# Mutating a minibinder against an anti-sigma factor antagonist

The target was an anti-sigma factor antagonist from a Bacillota bacterium.

Target sequence: MDIAIRRKRNALIVSLDGELDLATAAEVKERVDAALAANAKVNHLIWDLEKVGFIDSSGLAVLLGRYKEIQARSGKVIALRALEPVRRVLTMAGMERIMQFADTEEQALAQIGGKR

Starting binder sequence: SSIIAELDAQIAELEAEFLPVLAANAPIVFEVGELSDQLAEAEGSGDGGAARRLRAQIAKLEKEDAPVKKRLKALLQGMADLDEQKAEVRRLEQ

Backbone model:
């Protein structure tokens, strides 16, 4: 699993390449938690999922746990470029209740930028 | 169209099979999460023996999860095949 983390304005953008599952979830959690801890001024989280080919309950738990942290910061969570089959898994798991979907980075930033 | 409705019904059947299989993951996800927290602590304290043992325990659970992952992937592939059929029908209806 390749993990790239960058910051743009008050959002953390996490790009994942691979499968988000039992084997990879702990590293993603640790890297994102460290980045959020190092960036107290970040309020929002953008998951760039374009290169994620599979997600299971382990991956959903990672997304949910980071959502709880972002909610504590009064921010939003965006799923950027969630393609099939990942988009379907997220929908079936009801994740649209806690995150928004975007097809481009500009759309994702617009969704967080309208109030901040 | 009635063809799109039939494909949607077949997708719904695969989704209904998918959700229980996904939920069956939850106990092993919790256990691996607990072991991963312990591993991070062992690595932070330099306890190489504990870290090695915890990594082995996690690897064993990942191996035990492999059939569930295989089933989830098969169901998702079935849904993807039906999605492709829907896309083709929509192109032809335009």
């Amino acid at each position: 699993m390749d993990i790239a983390i960058r910051r743009k304005r008050n959002a953390l953008i996490v790009s994942l390449d691979g499968e988000l599952d039992l084997a990879t979830a702990a590293e993603v959690k640790e890297r994102v938690d460290a980045a959020l801890a190092a960036n107290a001024k970040v309020n929002h989280l953008i998951w760039d999922l374009e290169k994620v080919g599979f997600i299971d309950s382990s991956g959903l738990a990672v997304l949910l746990g980071r959502y709880k942290e972002i909610q504590a910061r009064s921010g939003k969570v965006i799923a950027l470029r969630a393609l099939e089959p990942v988009r379907r898994v997220l929908t079936m798991a009801g994740m649209e209740r806690i995150m928004q979907f975007a097809d481009t980075e500009e759309q994702a930033l617009a969704q967080i930028g309208g109030k901040r | 169209s009635s063809i799109i409705a039939e494909l949607d019904a077949q997708i719904a059947e695969l989704e209904a099979e998918f959700l229980p299989v996904l939920a069956a993951n939850a106990p092993i996800v919790f256990e691996v999460g607990e072991l991963s927290d312990q591993l991070a602590e062992a690595e932070g304290s330099g306890d190489g023996g504990a870290a090695r043992r915890l990594r082995a325990q996690i690897a064993k659970l990942e191996k035990e999860d492999a059939p569930v992952k295989k089933r989830l992937k098969a169901l998702l592939q079935g849904m993807a095949d039906l999605d492709e059929q829907k896309a083709e029908v929509r192109r032809l209806e335009q």

All structures and effects on binding were computed, not measured.

## Tyrosine in place of Phe18, phenylalanine in place of Leu22

With these two mutations in its first helix, the candidate was a far poorer predicted binder than the starting design. Binder Phe18 had rested against target Val89 and Met92, but tyrosine kept only Met92, which also lost touch with binder Met79. Binder Leu22 had lain against target Asp56 and Ser57, with a backbone hydrogen bond to Ser57. Phenylalanine reached further, to target Leu60 and Val89, but lost that bond. The starting design remained the current lead.

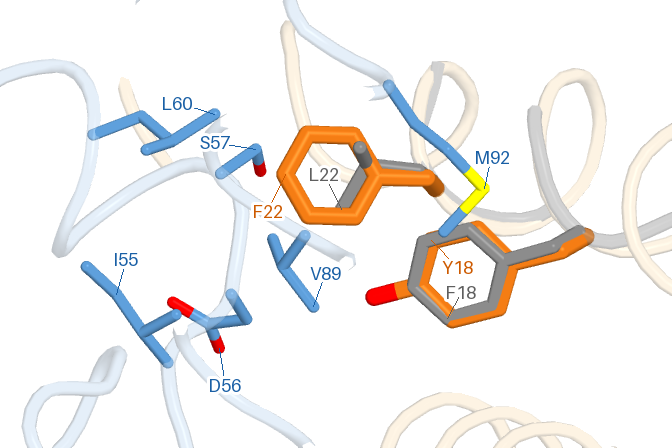
Tyr18 and Phe22 near target Asp56, Ser57, Leu60, Val89 and Met92, with old side chains in gray, new ones in orange and target residues in blue. Throughout, dashed lines are the polar contacts of just the one model drawn; the discussion ignores those that don't recur across predictions.

## Glutamine in place of Phe18, tyrosine in place of Lys73

This pair was predicted to be severely damaging, and the candidate could not be placed reliably on the target. Glutamine removed the ring that had covered a hydrophobic patch. In the second helix, binder Lys73 had formed a salt bridge with target Glu19 and leaned on target Phe54, and tyrosine had no charge to sustain the bridge. Either loss may have mattered.

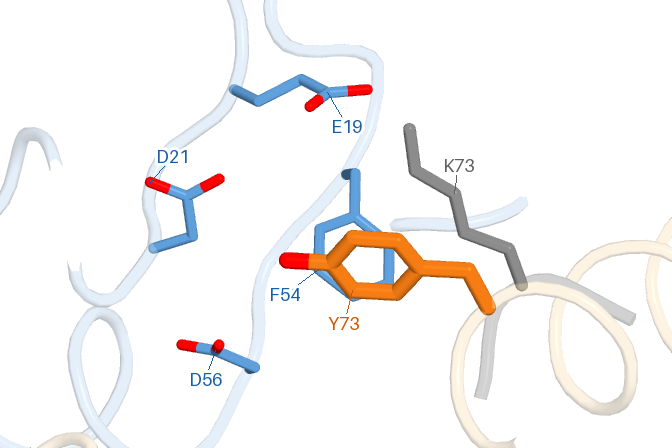
Tyrosine in place of Lys73, overlaid on the earlier design's pose near target Glu19, Asp21, Phe54 and Asp56.

## Methionine in place of Leu72

Methionine at this second-helix position was predicted to be tolerated, with no real gain. Like the leucine, it met target Phe54, and it also reached target Asp56, as did binder Asn25. A flexible hydrophobic chain apparently served the aromatic ring equally well. The current lead kept its leucine.

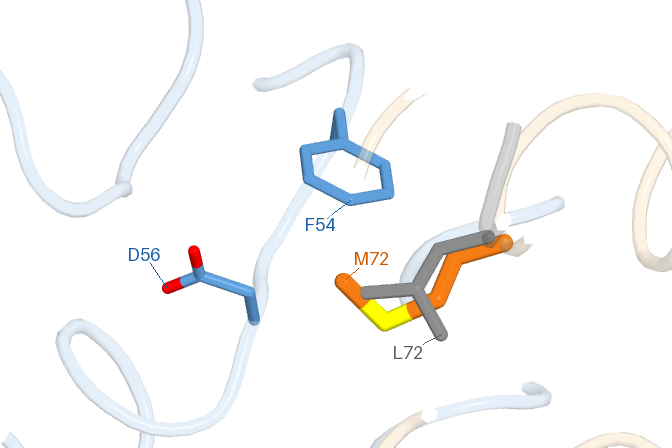
Methionine in place of Leu72, beside target Phe54 and Asp56.

## Methionine in place of Leu19, phenylalanine in place of Glu62

The modelled interface improved with these mutations, one in each helix, and the candidate became the current lead. Binder Met19 touched target Met92, as leucine had. Binder Phe62 took over the glutamate's contacts with target Leu22 and Ala23, and binder Asn25 gained contact with target Asp56. A ring plausibly suited those nonpolar side chains better than a carboxylate, although this candidate could not apportion the credit.

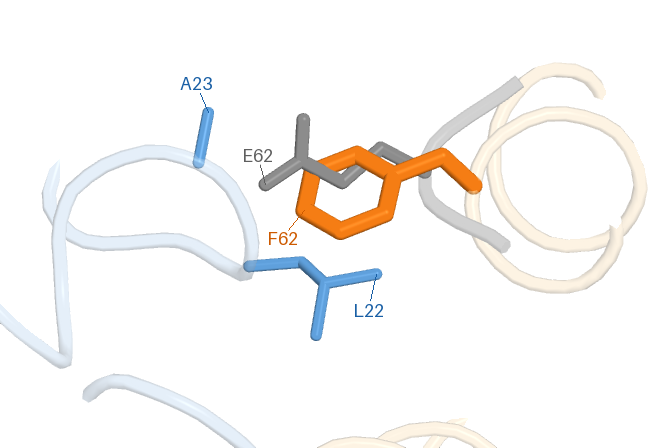
Phenylalanine in place of Glu62, next to target Leu22 and Ala23.

## Lysine in place of Phe62, isoleucine in place of Met79

These second-helix mutations made the candidate less likely to bind, by the model. Lysine still reached target Leu22 but lost Ala23. Binder Met79 had spanned target Arg88 and Met92, whereas the shorter isoleucine met only Arg88. Both mutations thus uncovered nonpolar target surface, a likely reason for the decline, and neither was kept.

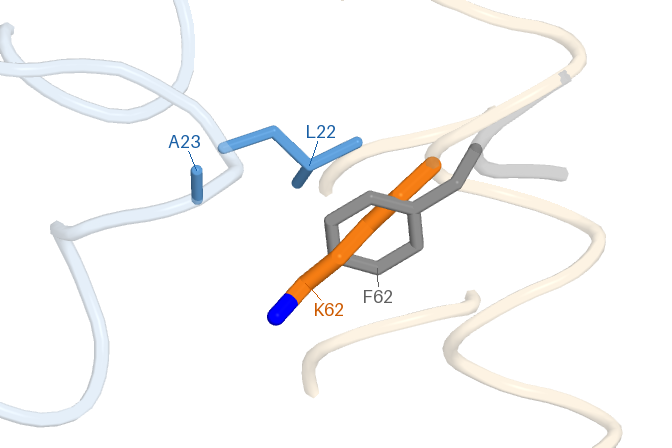
Lysine in place of Phe62, with target Leu22 and Ala23.

## Arginine in place of Ile11, methionine in place of Leu22

The modelled interface deteriorated sharply with this first-helix pair. Binder Ile11 had only grazed target Arg88, and arginine brought a like charge close to it. Binder Met22 stayed against target Asp56 and Ser57 but lacked the backbone hydrogen bond to Ser57. Repulsion, the missing bond or both could have been responsible.

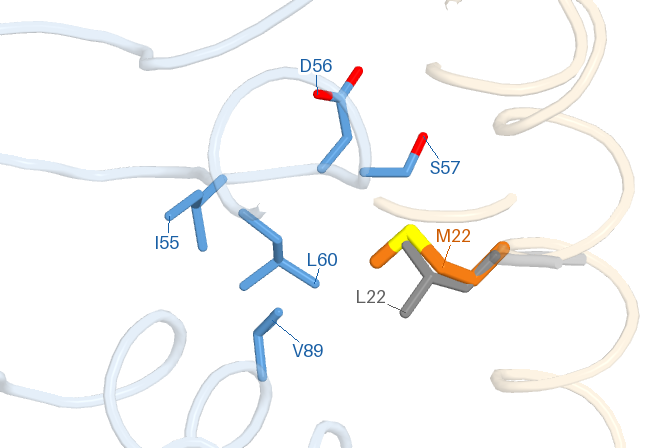
Methionine in place of Leu22, among target Ile55, Asp56, Ser57, Leu60 and Val89.

## Aspartate in place of Leu22, phenylalanine in place of Lys73

This candidate was far less likely to bind, by the model, which found no dependable arrangement for the complex. Aspartate put a negative charge where the binder's leucine had adjoined target Asp56, itself negative. Phenylalanine removed the positive charge that had paired with target Glu19. Both mutations looked ill suited to this acidic part of the target, though their effects could not be separated.

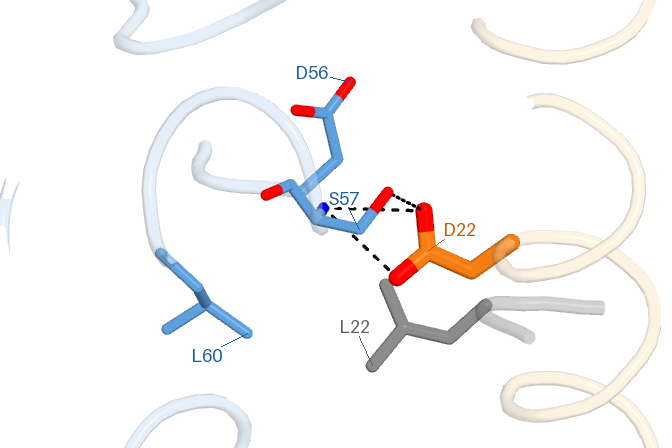
Aspartate in place of Leu22, with target Asp56, Ser57 and Leu60.

## Glutamine in place of Lys69, alanine in place of Lys73

Replacing both second-helix lysines was predicted to be very harmful and left the binding geometry uncertain. Binder Lys69 had formed salt bridges with target Glu19 and Asp21, Lys73 had paired with Glu19, and both had flanked target Phe54. Lysine can offer a hydrocarbon stem to a ring and a charged tip to an acid, a combination that neither replacement supplied.

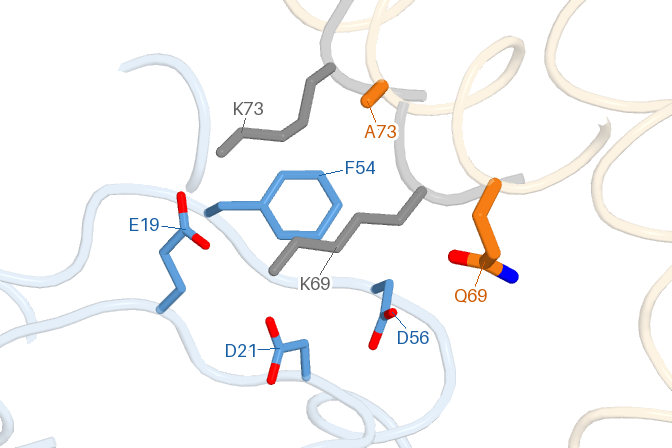
Glutamine and alanine in place of Lys69 and Lys73, overlaid on the earlier design's pose near target Glu19, Asp21 and Phe54.

## Phenylalanine in place of Leu22

Tried alone, this mutation gave a poorer predicted binder than the current lead. The ring again added contacts with target Leu60 and Val89 at the expense of the backbone hydrogen bond to target Ser57, and binder Val29 also lost touch with Ser57. The extra bulk may have shifted the first helix, so that touching more of the target meant fitting it less well.

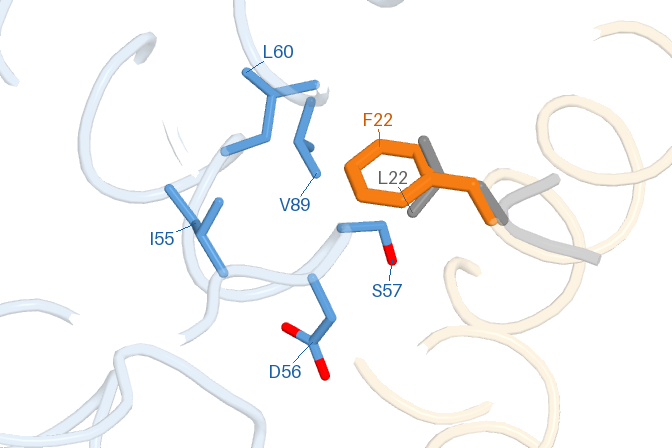
Phenylalanine in place of Leu22, near target Asp56, Ser57, Leu60 and Val89.

## Asparagine in place of Asp65

This second-helix mutation was predicted to be harmless but no improvement. Asparagine preserved the contact with target Leu22 and removed a negative charge near target Asp56. Meanwhile, binder Asn25 gained a hydrogen bond to Asp56 and lost some contact with target Ser57. The apparent charge clash had probably cost little, and the current lead kept Asp65.

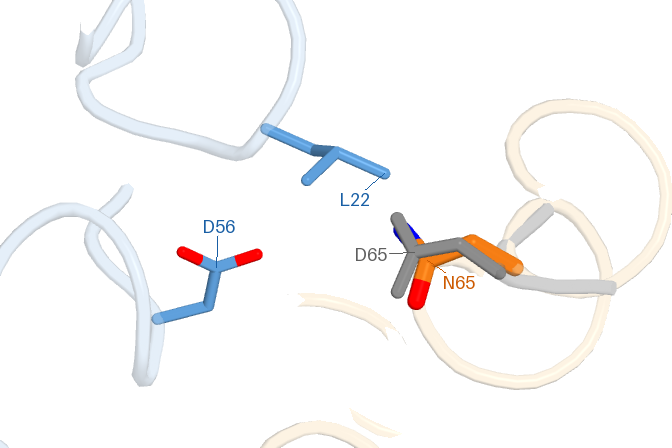
Asparagine in place of Asp65, beside target Leu22 and Asp56.

## Glutamate in place of Phe62, asparagine in place of Asp65

Together, these mutations made a poorer predicted binder. Glutamate still touched target Leu22 and Ala23, and asparagine still touched Leu22, while binder Asn25 lost contact with target Asp56. Since Asn65 alone had been neutral, the glutamate was the likely cause. This supported the idea that Phe62 had contributed to the earlier gain by covering nonpolar surface.

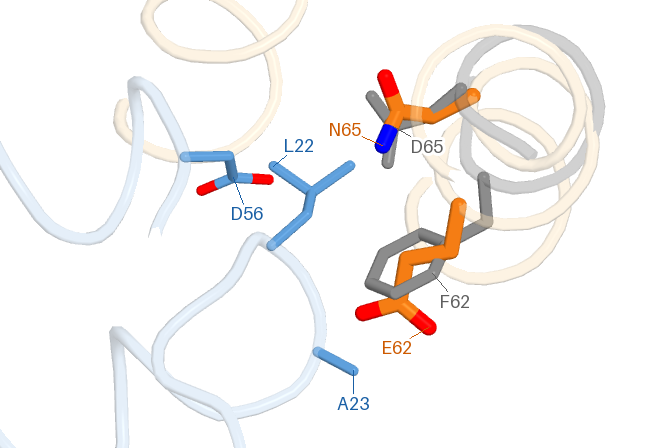
Glutamate and asparagine in place of Phe62 and Asp65, with target Leu22, Ala23 and Asp56.

## Lysine in place of Glu15

Reversing this first-helix charge was predicted to be tolerated, leaving the candidate about level with the current lead. Binder Glu15 had formed a salt bridge with target Arg88 and lain against target Met92. Lysine put a like charge near Arg88 but retained the Met92 contact, suggesting that reach mattered more here than charge. It was not carried forward.

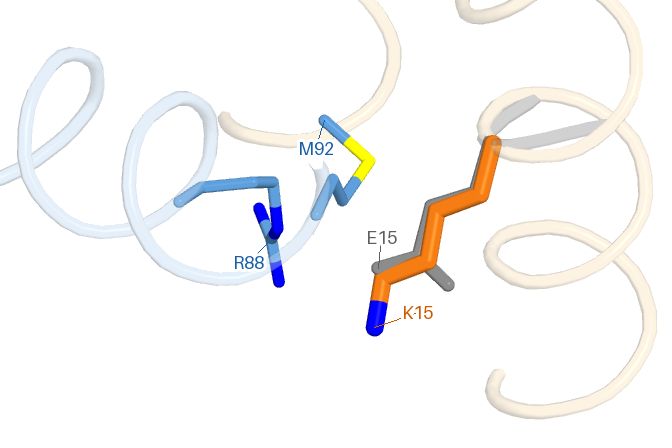
Lysine in place of Glu15, near target Arg88 and Met92.

## Asparagine in place of Asp65, isoleucine in place of Leu72

The modelled interface deteriorated with this combination. Asparagine kept its contact with target Leu22, and isoleucine kept the one with target Phe54. Further away, binder Glu15 gained contact with target Arg88, while binder Met79 lost target Met92. With Asn65 neutral alone, suspicion fell on isoleucine. Unlike leucine and methionine, it branches close to the backbone, which may have unsettled the helix's fit.

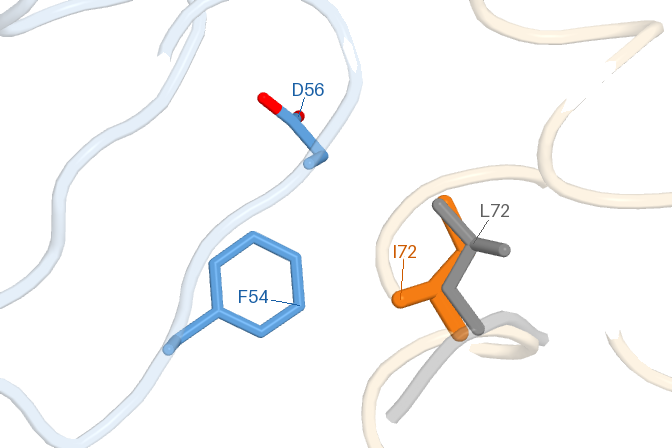
Isoleucine in place of Leu72, with target Phe54 and Asp56.

## Glutamate in place of Lys73, alanine in place of Leu76

These mutations were predicted to be highly damaging, and no trustworthy complex emerged. Glutamate placed an acid where the binder's lysine had paired with target Glu19. Binder Leu76, a turn further along the second helix, had bridged target Phe54, Pro85 and Val89, a space that alanine was probably too small to fill. The candidate could not show which mattered more.

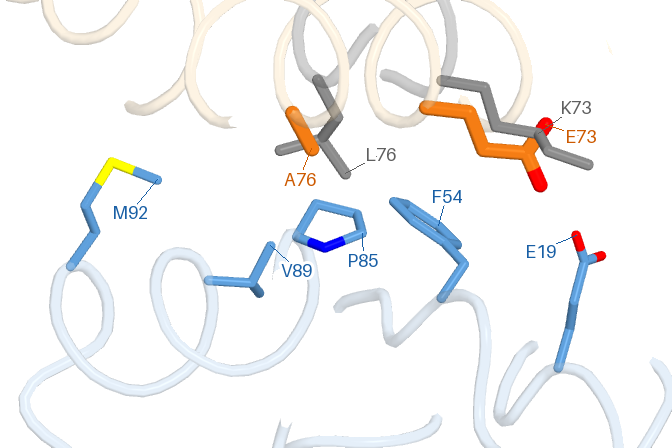
Glutamate and alanine in place of Lys73 and Leu76, near target Glu19, Phe54, Pro85 and Val89.

## Leucine in place of Phe62

With leucine here, the candidate was about as likely to bind as the current lead, by the model. It covered target Leu22 and Ala23 as the ring had. Binder Ile28 gained contact with target Leu22, while binder Asn25 lost its Asp56 contact and its hydrogen bond to the target's Ser57 backbone. The position seemed to favor hydrophobic bulk without requiring a ring. Phe62 stayed.

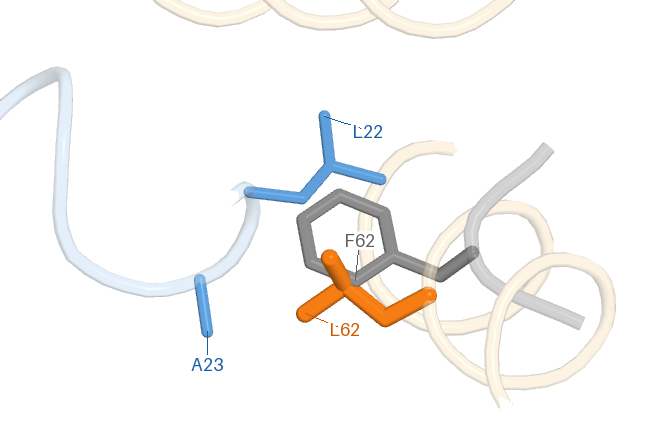
Leucine in place of Phe62, beside target Leu22 and Ala23.

## Aspartate in place of Glu15, glutamate in place of Asp83

Although both mutations preserved charge, the candidate was a much poorer predicted binder. Binder Glu83, in the second helix, maintained the salt bridge with target Arg88, but the shorter Asp15 scarcely reached Arg88 or Met92. Binder Met79 also lost target Met92, and binder Leu22 and Asn25 lost a hydrogen bond and a contact, respectively, with target Ser57. Given that lysine had been tolerated, lost reach at position 15 was a plausible cause, though Glu83 may have contributed.

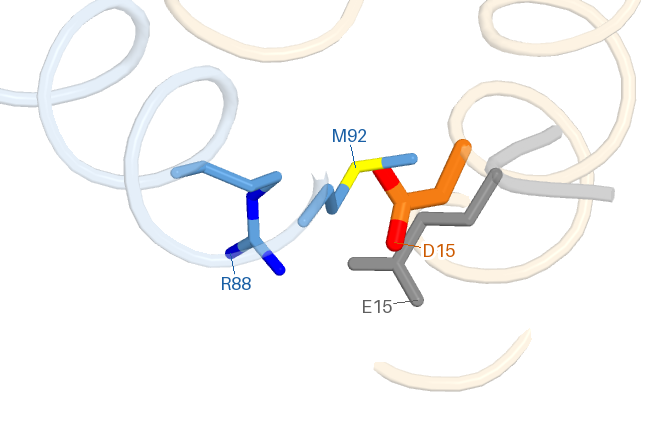
Aspartate in place of Glu15, with target Arg88 and Met92.

## Methionine in place of Phe18

This single mutation was predicted to be very harmful. Methionine still touched target Val89 and Met92, but binder Leu22 lost contact with target Ser57, and binder Met79 with target Met92. Hydrophobicity alone was apparently not enough. The rigid phenyl ring may have both filled the patch and held neighboring side chains in position.

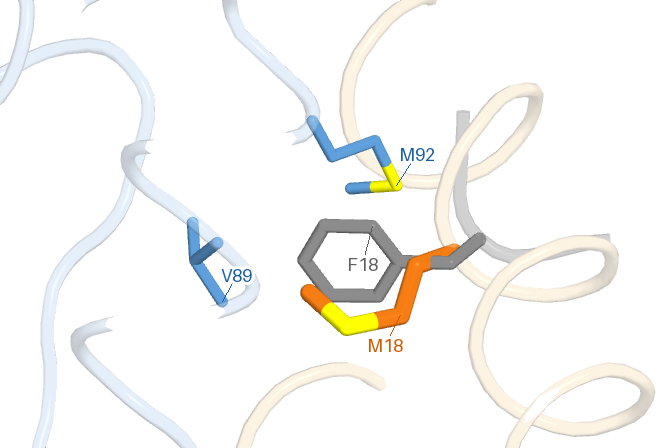
Methionine in place of Phe18, against target Val89 and Met92.

## Glutamate in place of Pro20

Glutamate at this first-helix position was predicted to be advantageous, and the candidate became the current lead. Neither side chain made lasting contact with the target, and binder Asn25 actually lost its contact with target Asp56 and its hydrogen bonds to Ser57. The contacts therefore did not explain the gain. Proline lacks the backbone amide hydrogen that helices use for bonding, so replacing it may have steadied the helix.

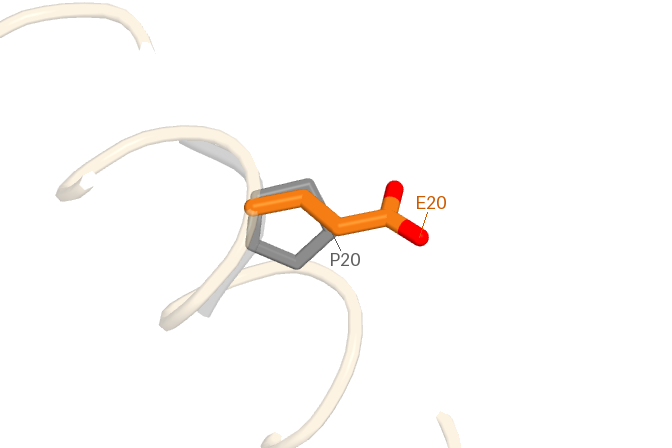
Glutamate in place of Pro20, with no target residue close enough to be drawn.

## The final design and what the target favored

The best design overall carried methionine in place of Leu19, glutamate in place of Pro20 and phenylalanine in place of Glu62. It was a far better predicted binder than the starting design, with a confidently modelled interface.

Final binder sequence: SSIIAELDAQIAELEAEFMEVLAANAPIVFEVGELSDQLAEAEGSGDGGAARRLRAQIAKLFKEDAPVKKRLKALLQGMADLDEQKAEVRRLEQ

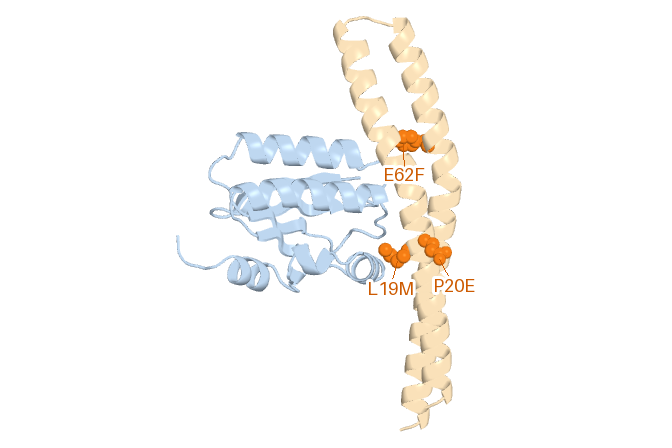
The whole final complex, with the target in pale blue, the binder in pale orange and the side chains that differ from the start as orange spheres.

The predictions favored closely fitted hydrophobic side chains. The clearest preferences were for binder Phe18 over target Val89 and Met92, and binder Leu22 beside target Asp56 and Ser57, with its backbone hydrogen bond intact. Binder position 62 suited phenylalanine or leucine against target Leu22 and Ala23, and position 72 suited leucine or methionine against target Phe54. Binder Leu76 and Met79 also appeared worth keeping, though each was changed only alongside another mutation.

Among charged residues, the predictions favored keeping binder Lys69 and Lys73 opposite the target's acidic Glu19 and Asp21 region, again on evidence from paired mutations. Binder position 15 seemed to need length more than a particular charge, while Asp83 supplied a salt bridge to target Arg88. Away from the contacts, glutamate was preferred to proline at binder position 20.

The changes to avoid, by the model, were replacing binder Phe18 or Leu22, putting a charge at position 62 or isoleucine at 72, removing the lysines' positive charge, and shortening side chains that reached the target's hydrophobic surface.